# Designing a minibinder against Maturase K

The target was Maturase K from Rotaria.

Target sequence: MPVQLKHLFVKKFEWLLYVIHYAADELRKNALTTIQYAEFGIPSCNIGRNESIHIGKNLVSILSTYMPHLHTLQLWRPDDFPWTSLRPNHKYGRYYGPFITRWKRSLSTVESVNDHVTVFEQDLSQLFDQLKEFIFVDICGIIPREKVEPYRLMAQTRFPNSRIDVQLTRFRLWI

Starting binder sequence: MEKIKIGPDASAEIRPDGEVTFHLGEDPDDTITVRADGDIDSEGIAELISILLEIYRAQRRRR

This is the structural model for those sequences.
């Protein structure tokens, strides 16, 4: 029986995107189809250049295409739990620093918290809807205290038959 | 443990327990690690190395 890969760990998720971009034909030969556990580092959705903050939006499409039997996903994040960014694009230049400062300050508003809850619900729904065998997500990040209850209430409502654990540095959801 | 050189700054480390770590540059974070339940045969390892080598070479040509 051929060897079946079960665990994939990629410290920088963008590296996997790069591999897939250049090697899609070889990957169709089942290189990753047996993966059941995946672990990725994903860059900030709030700090960094436009291309880095949008890397995470490709997560579920990659998983469902190349790892359709995935059961467990662990993410390492420098901040917040959603992997899809809400930040507008802004040209790199002399006004970029002030733009990032204003963006970071906006993150504490009620409007931003509500928007992030909505995007995180969409992210989680995509994950659990598109991966038919998926069981458990574990996200290590850092959130402000005011997001703990909104994220927990959102997850309880969307996934009523699940086990949910939401902390300042961790989000875990089992179905 | 077996170590296979892929390029000037790229290698594969192969453990008997089925874990293979690909180092694809000088940055210690430029790695891909895969693990199987059981031993991985030499043909499977060679196929993985061949794929990653092609990707590594393509990446270097662009930069």
């Amino acid at each position: 029986m051929p060897v079946q890969l079960k665990h994939l760990f990629v410290k920088k998720f963008e590296w996997l995107l790069y591999v897939i971009h250049y090697a899609a034909d070889e990957l169709r030969k089942n290189a990753l189809t047996t993966i059941q556990y995946a672990e990725f580092g994903i860059p900030s959705c709030n700090i960094g250049r436009n291309e880095s903050i949008h890397i995470g939006k490709n997560l579920v499409s990659i998983l469902s295409t190349y790892m359709p039997h995935l059961h467990t996903l662990q993410l390492w994040r420098p901040d917040d739990f959603p992997w899809t960014s809400l930040r507008p694009n802004h040209k790199y230049g002399r006004y970029y620093g002030p733009f990032i400062t204003r963006w970071k300050r906006s993150l504490s508003t009620v409007e931003s918290v509500n928007d992030h809850v909505t995007v995180f619900e969409q992210d989680l729904s995509q994950l659990f809807d598109q991966l038919k065998e998926f069981i458990f997500v574990d996200i290590c990040g850092i959130i402000p205290r005011e997001k703990v209850e909104p994220y927990r209430l959102m997850a309880q409502t969307r996934f009523p038959n699940s086990r949910i654990d939401v902390q300042l540095t961790r989000f875990r959801l089992w179905i | 443990m077996e170590k296979i050189k892929i390029g000037p700054d790229a290698s594969a480390e192969i453990r008997p327990d089925g874990e293979v770590t690909f180092h694809l540059g000088e940055d210690p974070d430029d790695t891909i690690t895969v693990r199987a339940d059981g031993d991985i045969d030499s043909e499977g390892i060679a196929e993985l190395i061949s794929i990653l080598l092609e990707i590594y070479r393509a990446q270097r040509r662009r930069r």

All structures and outcomes here were computed from models of the binding interface, and none was measured.

## 1. Methionine in place of Ile32

With methionine in place of Ile32, predicted affinity increased over that of the starting binder. On the binder's fourth strand, isoleucine had rested against target Val10. Methionine kept that contact and also reached target Leu8 and Trp15, suggesting that a longer, unbranched side chain filled this hydrophobic patch better. Elsewhere, binder Asp29 gained contact with target Lys12, while binder Arg62 lost its packing against target Tyr18. This mutant became the running best.

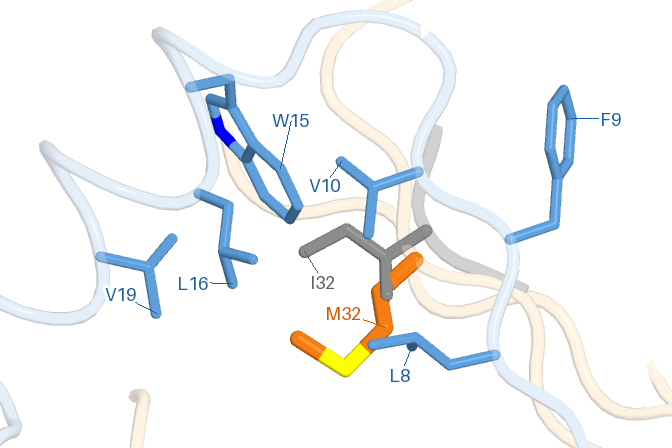
Methionine (orange) in place of binder Ile32 (gray), with target Leu8, Phe9, Val10, Trp15, Leu16 and Val19 in blue. These views use one predicted model apiece and draw its polar contacts as dashes; the text counts only contacts that most of the models share.

## 2. Alanine in place of Asp29, aspartate in place of Thr31

The mutant with alanine in place of Asp29 and aspartate in place of Thr31 showed greatly reduced predicted binding and could not be placed reliably on the target. Binder Asp29, in a loop, had lain against target Lys11 and Lys12, forming a salt bridge with Lys11. Binder Thr31, on the fourth strand, had only grazed the target. Losing the salt bridge was a plausible cost, but the effects of the two mutations could not be separated.

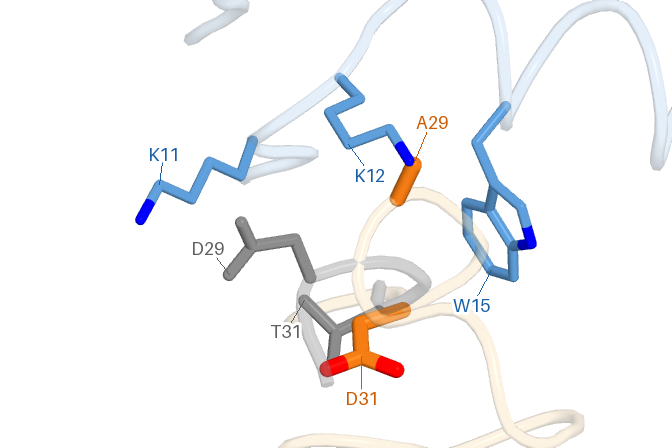
Alanine in place of Asp29 and aspartate in place of Thr31, overlaid on the earlier design's pose beside target Lys11, Lys12 and Trp15.

## 3. Lysine in place of Asp30

With lysine in place of Asp30, the binder was predicted to underperform the running best. This loop aspartate had formed a salt bridge with target Lys12 and leaned on target Trp15. The mutant's position on the target was uncertain, but reversing the charge presumably turned an attraction to target Lys12 into a repulsion.

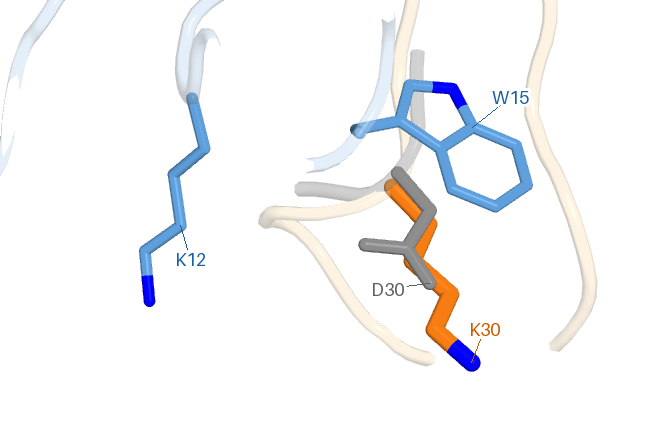
Lysine in place of Asp30, with target Lys12 and Trp15.

## 4. Glutamate in place of Asp37

Per the model, glutamate in place of Asp37 probably impaired recognition of the target. Both side chains lay against target Lys6 from the loop after the fourth strand, and the mutant added a main-chain hydrogen bond to target Gln4. Binder Glu54 also met target Glu26, while binder Ile40 lost contact with target Val3. That hydrophobic loss may have outweighed the gains, though the contacts gave no clear explanation.

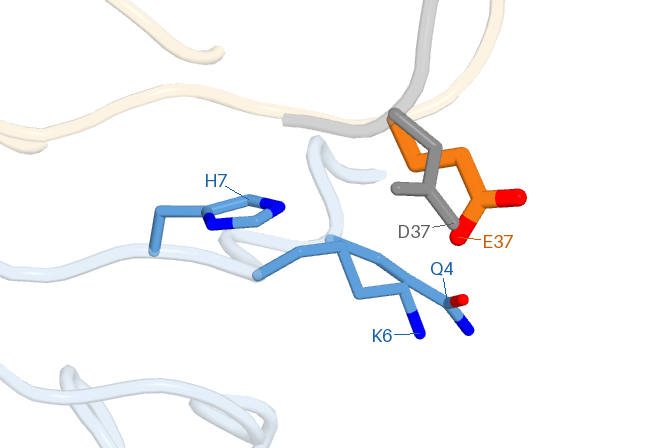
Glutamate in place of Asp37, with target Gln4, Lys6 and His7.

## 5. Phenylalanine in place of Met32, tyrosine in place of Ile51

With phenylalanine in place of Met32 and tyrosine in place of Ile51, predicted affinity sank far below that of the running best. Binder Met32 had nestled among target Leu8, Val10 and Trp15, whereas Ile51, on the binder's helix, had only brushed target Ala31. No dependable arrangement of the complex emerged. Either rigid ring may have been too bulky for its site, but neither was tried alone.

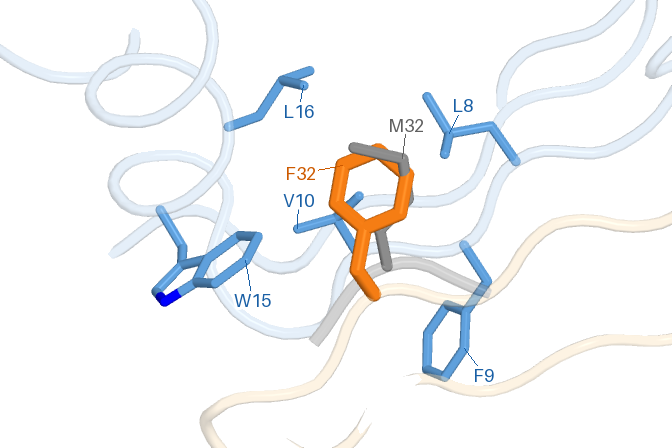
Phenylalanine in place of Met32, with target Leu8, Phe9, Val10, Trp15 and Leu16.

## 6. Tyrosine in place of Asp30

With tyrosine in place of Asp30, computed affinity decreased relative to the running best, and the binding mode was left unresolved. An aromatic ring could in principle pack against target Trp15, but tyrosine has no negative charge to pair with target Lys12. Since a neutral residue and a positive one had both fared worse here, the salt bridge itself seemed to matter.

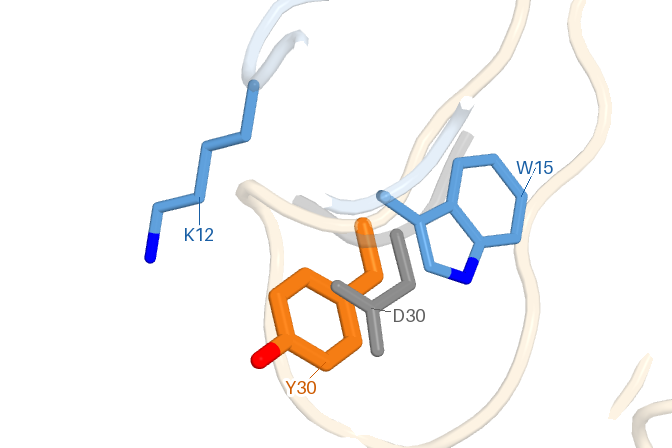
Tyrosine in place of Asp30, with target Lys12 and Trp15.

## 7. Tryptophan in place of Thr33

The mutant with tryptophan in place of Thr33 showed much weaker predicted binding. The threonine had helped pair the binder's fourth strand with a target strand, hydrogen bonding backbone to backbone with target Phe9 and packing against it. The mutant had no trustworthy placement. Threonine's small, beta-branched side chain suits a strand, and the much larger indole may have crowded the pairing.

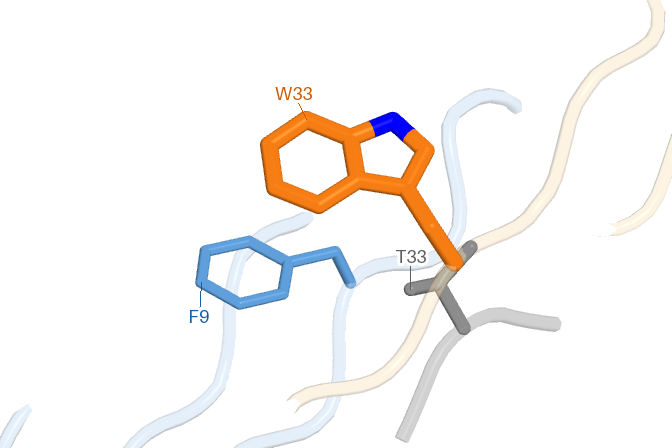
Tryptophan in place of Thr33, with target Phe9.

## 8. Threonine in place of Arg35

With threonine in place of Arg35, the modelled binder fell far short of the running best and lacked a well-defined position on the target. Binder Arg35 had continued the strand pairing through main-chain hydrogen bonds with target Lys6 and His7, and had also lain against His7. Threonine can make the same backbone bonds, so the loss probably reflected the arginine side chain, perhaps its long reach across the histidine.

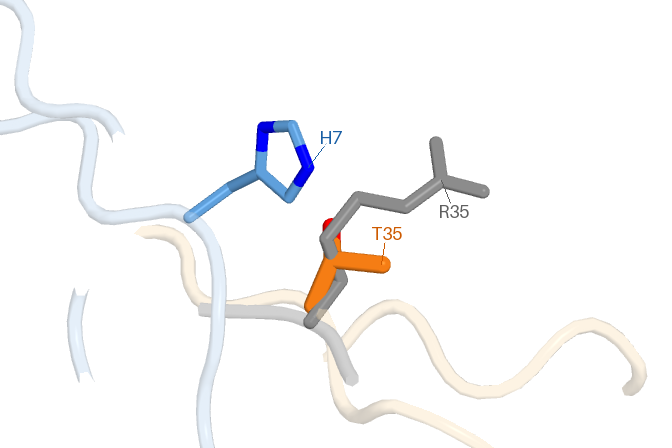
Threonine in place of Arg35, with target His7.

## 9. Isoleucine in place of Thr31

Per the model, isoleucine in place of Thr31 probably impaired recognition severely. On the binder's fourth strand, threonine had made only glancing contact with target Phe9, Val10, Lys11 and Trp15, and the mutant gave no reliable complex to compare. Such light contacts did not explain so large a drop, although threonine's small size or its hydroxyl may have helped shape the strand and the preceding loop.

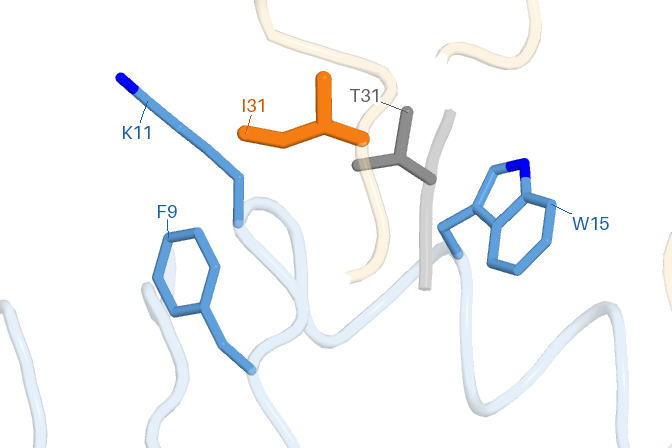
Isoleucine in place of Thr31, with target Phe9, Lys11 and Trp15.

## 10. Valine in place of Ala36

With valine in place of Ala36, expected affinity dropped far below that of the running best. The alanine sat in the loop just past the binder's fourth strand, skimming target Val3, Gln4, Leu5 and Lys6. The mutant could not be positioned with confidence. With the chains running so close, there may have been no room for valine's extra methyl groups.

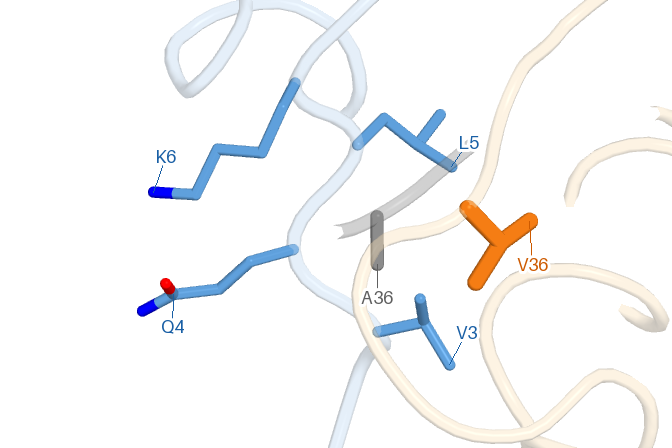
Valine in place of Ala36, with target Val3, Gln4, Leu5 and Lys6.

## 11. Tyrosine in place of Asp29, threonine in place of Asp37

With tyrosine in place of Asp29 and threonine in place of Asp37, predicted affinity decreased sharply from the running best, and no convincing bound arrangement was found. The aspartates had flanked the binder's fourth strand, Asp29 forming a salt bridge with target Lys11 and Asp37 touching target Lys6. Removing negative charge beside these lysines was a likely penalty, though neither mutation could be singled out.

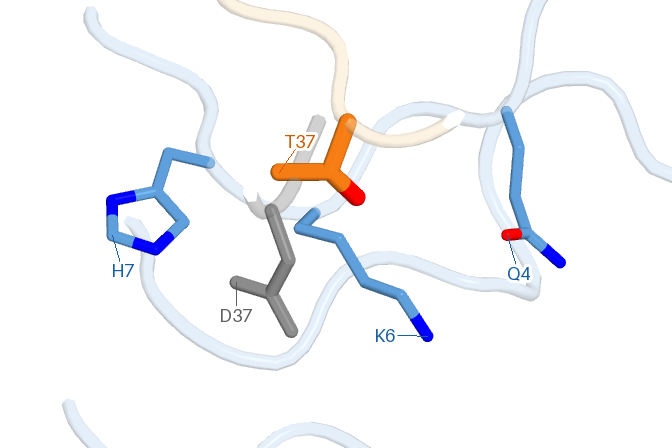
Threonine in place of Asp37, with target Gln4, Lys6 and His7.

## 12. Glutamate in place of Leu24

The mutant with glutamate in place of Leu24 showed far poorer computed binding. From the binder's third strand, leucine had pressed against target Trp15. The mutant's own contacts were too uncertain to read. Burying a carboxylate is costly, so a charge here probably suited neither the tryptophan's ring nor the binder's own packing.

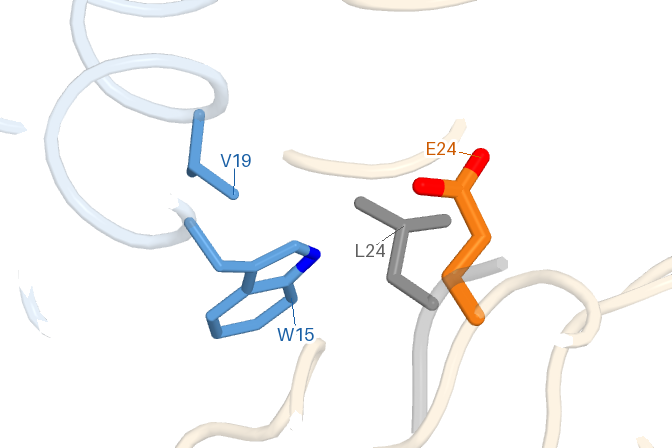
Glutamate in place of Leu24, overlaid on the earlier design's pose beside target Trp15 and Val19.

## 13. Asparagine in place of Thr31

With asparagine in place of Thr31, the binder underperformed the running best in the prediction. Like threonine, asparagine only grazed target Phe9, Val10, Lys11 and Trp15, so the contacts did not account for the decline. The penalty was smaller than with isoleucine, which hinted that polarity mattered more at this strand position than beta branching. Threonine offered both.

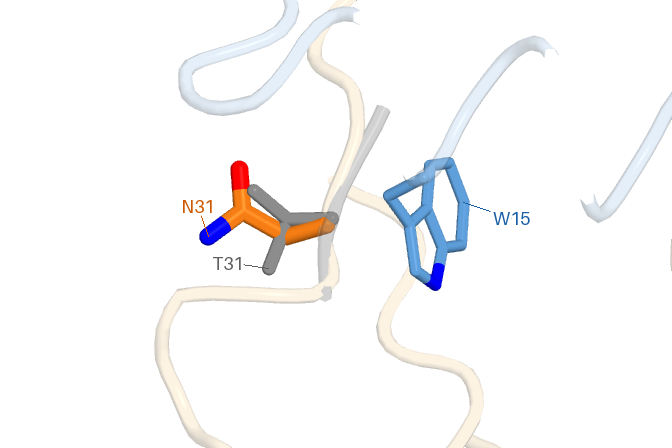
Asparagine in place of Thr31, with target Trp15.

## 14. Tyrosine in place of Gln59

Per the model, tyrosine in place of Gln59 probably enhanced recognition of the target greatly. In the running best, this glutamine on the binder's helix had hydrogen bonded to target Tyr18. Tyrosine packed against both Tyr18 and Tyr22, a turn apart on a target helix, and this clustering of aromatic rings was the likely source of the gain. Binder Phe22 also took over from binder Leu24 in packing against target Trp15. The mutant, carrying Met32 and Tyr59, became the running best.

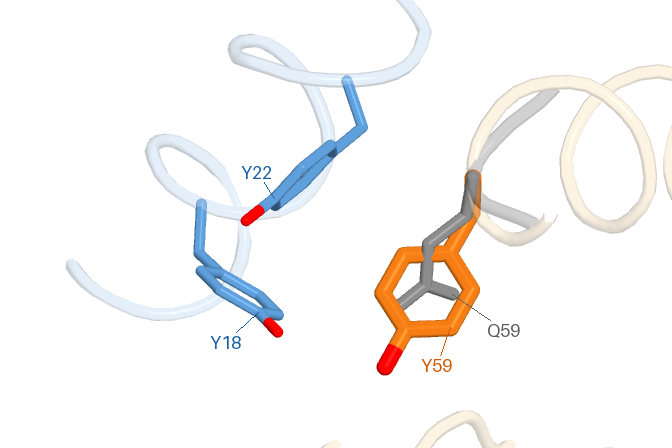
Tyrosine in place of Gln59, with target Tyr18 and Tyr22.

## 15. Valine in place of Thr33, phenylalanine in place of Arg63

With valine in place of Thr33 and phenylalanine in place of Arg63, modelled affinity sank below that of the running best. Valine preserved the backbone hydrogen bond and packing with target Phe9. At the binder's C-terminus, arginine had brushed target Tyr18 and Tyr22, while phenylalanine found no lasting contact. Binder Glu54 picked up target Glu26, but binder Phe22 parted from target Trp15, and binder Tyr59 from target Tyr22. These aromatic losses may have caused the decline, and either mutation could have been responsible.

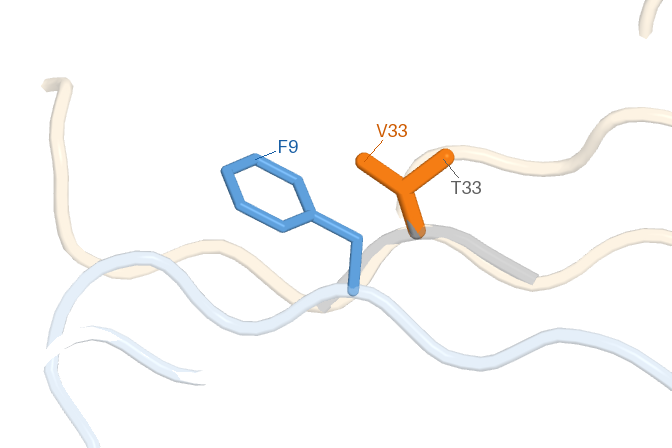
Valine in place of Thr33, with target Phe9.

## 16. Methionine in place of Leu24, valine in place of Leu48

With methionine in place of Leu24 and valine in place of Leu48, predicted affinity increased over the running best. Methionine kept the third strand's backbone hydrogen bond to target Trp15 and, unlike the earlier glutamate, left the position hydrophobic. On the binder's helix, Leu48 had scarcely reached target Leu5, whereas the shorter valine settled against target Val3 and Leu5. A closer fit there may have helped, but neither mutation was tested alone. Both joined Met32 and Tyr59 in the running best.

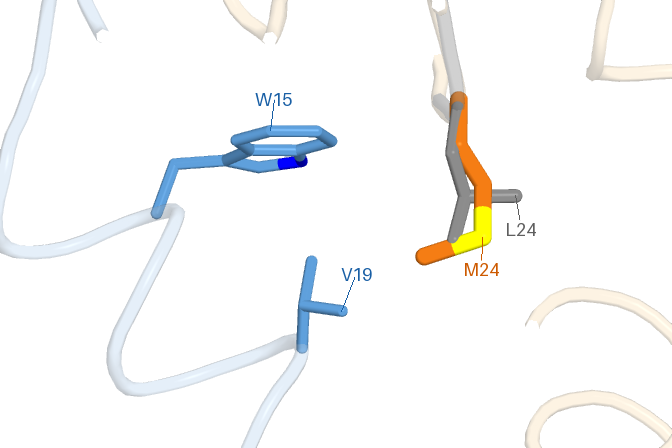
Methionine in place of Leu24, with target Trp15 and Val19.

## 17. Leucine in place of Phe22, lysine in place of Asp30

With leucine in place of Phe22 and lysine in place of Asp30, the binder was predicted to trail the running best. On the third strand, leucine lost phenylalanine's contact with target Trp15. The lysine still touched that tryptophan but could not pair with target Lys12, which formed a salt bridge with binder Asp29 instead.

Binder Met24 lost its backbone bond to target Trp15, and binder Met32 withdrew from target Leu8 and Val10, while binder Ile51 and Ile55 gained contact with target Leu5 and Ala31, respectively. The gains apparently did not make up for the loosening around the tryptophan.

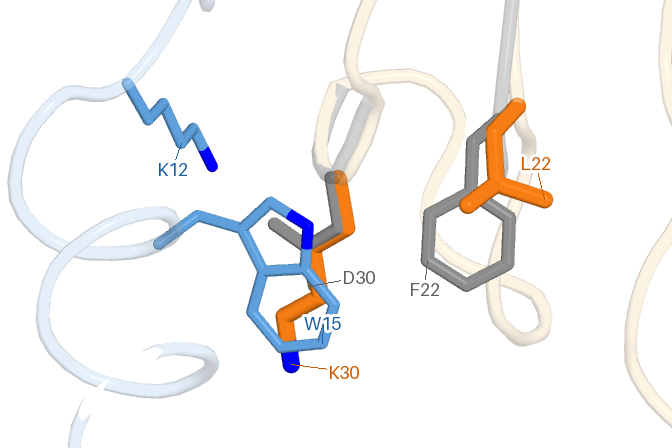
Leucine in place of Phe22 and lysine in place of Asp30, with target Lys12 and Trp15.

## 18. Lysine in place of Asp30

With lysine in place of Asp30 as the only mutation, now in the binder carrying Met24, Met32, Val48 and Tyr59, predicted binding fell far behind the running best. Contact with target Trp15 survived at this position, but the salt bridge to target Lys12 did not. Binder Met24 lost its backbone bond to target Trp15 and binder Val48 left target Leu5, although binder Arg35 gained a hydrogen bond to target His7. Binder Asp29 gained no substitute salt bridge this time, which may explain why the drop was steeper than in mutant 17.

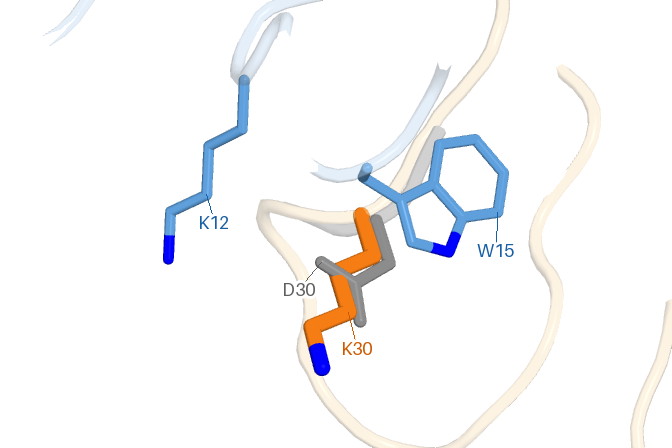
Lysine in place of Asp30, beside target Lys12 and Trp15.

## The best design and what the target wanted

The best design overall was mutant 16, with methionine in place of Leu24 and of Ile32, valine in place of Leu48 and tyrosine in place of Gln59. It was predicted to bind far better than the starting binder, and its interface was modelled with confidence.

Final binder sequence: MEKIKIGPDASAEIRPDGEVTFHMGEDPDDTMTVRADGDIDSEGIAEVISILLEIYRAYRRRR

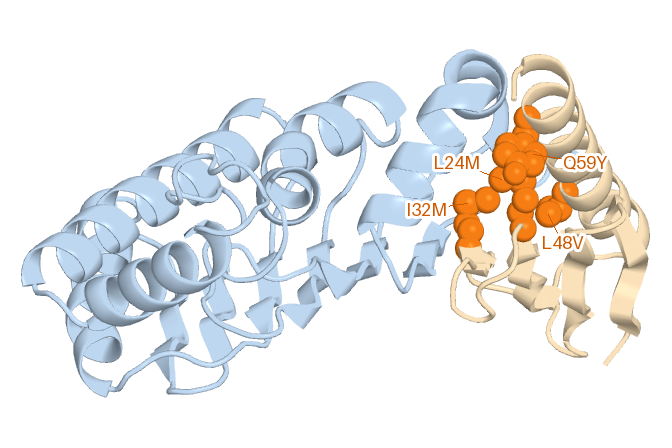
The whole final complex, with the target in pale blue, the binder in pale orange and the side chains that differ from the start as orange spheres.

The predictions favored a binder strand paired with target Lys6, His7 and Phe9 through the backbones of binder Thr33 and Arg35. Along that stretch they preferred threonine at 31, a flexible hydrophobic methionine at 32, a compact residue at 33, the long arginine at 35 and a small alanine at 36. They also favored acidic loops facing target Lys11 and Lys12. The evidence was strongest for binder Asp30, since Asp29 was changed only in double mutants and Asp27, which also paired with target Lys12, was never varied. At binder position 37, aspartate was preferred to glutamate.

Around target Trp15, the predictions favored nonpolar side chains, supplied by binder Phe22, Met24 and Met32. On the binder's helix, tyrosine at 59 against target Tyr18 and Tyr22 gave the largest predicted gain, and valine at 48 fitted against target Val3 and Leu5 as part of a favorable pair of mutations.

The changes to avoid, by these predictions, were removing or reversing the negative charge at binder position 30, placing an acid at 24, shortening 35 to threonine, and adding bulk at 31, 33 or 36. Positions 31 and 36 hardly touched the target, so light contact was no sign that a residue could be freely replaced.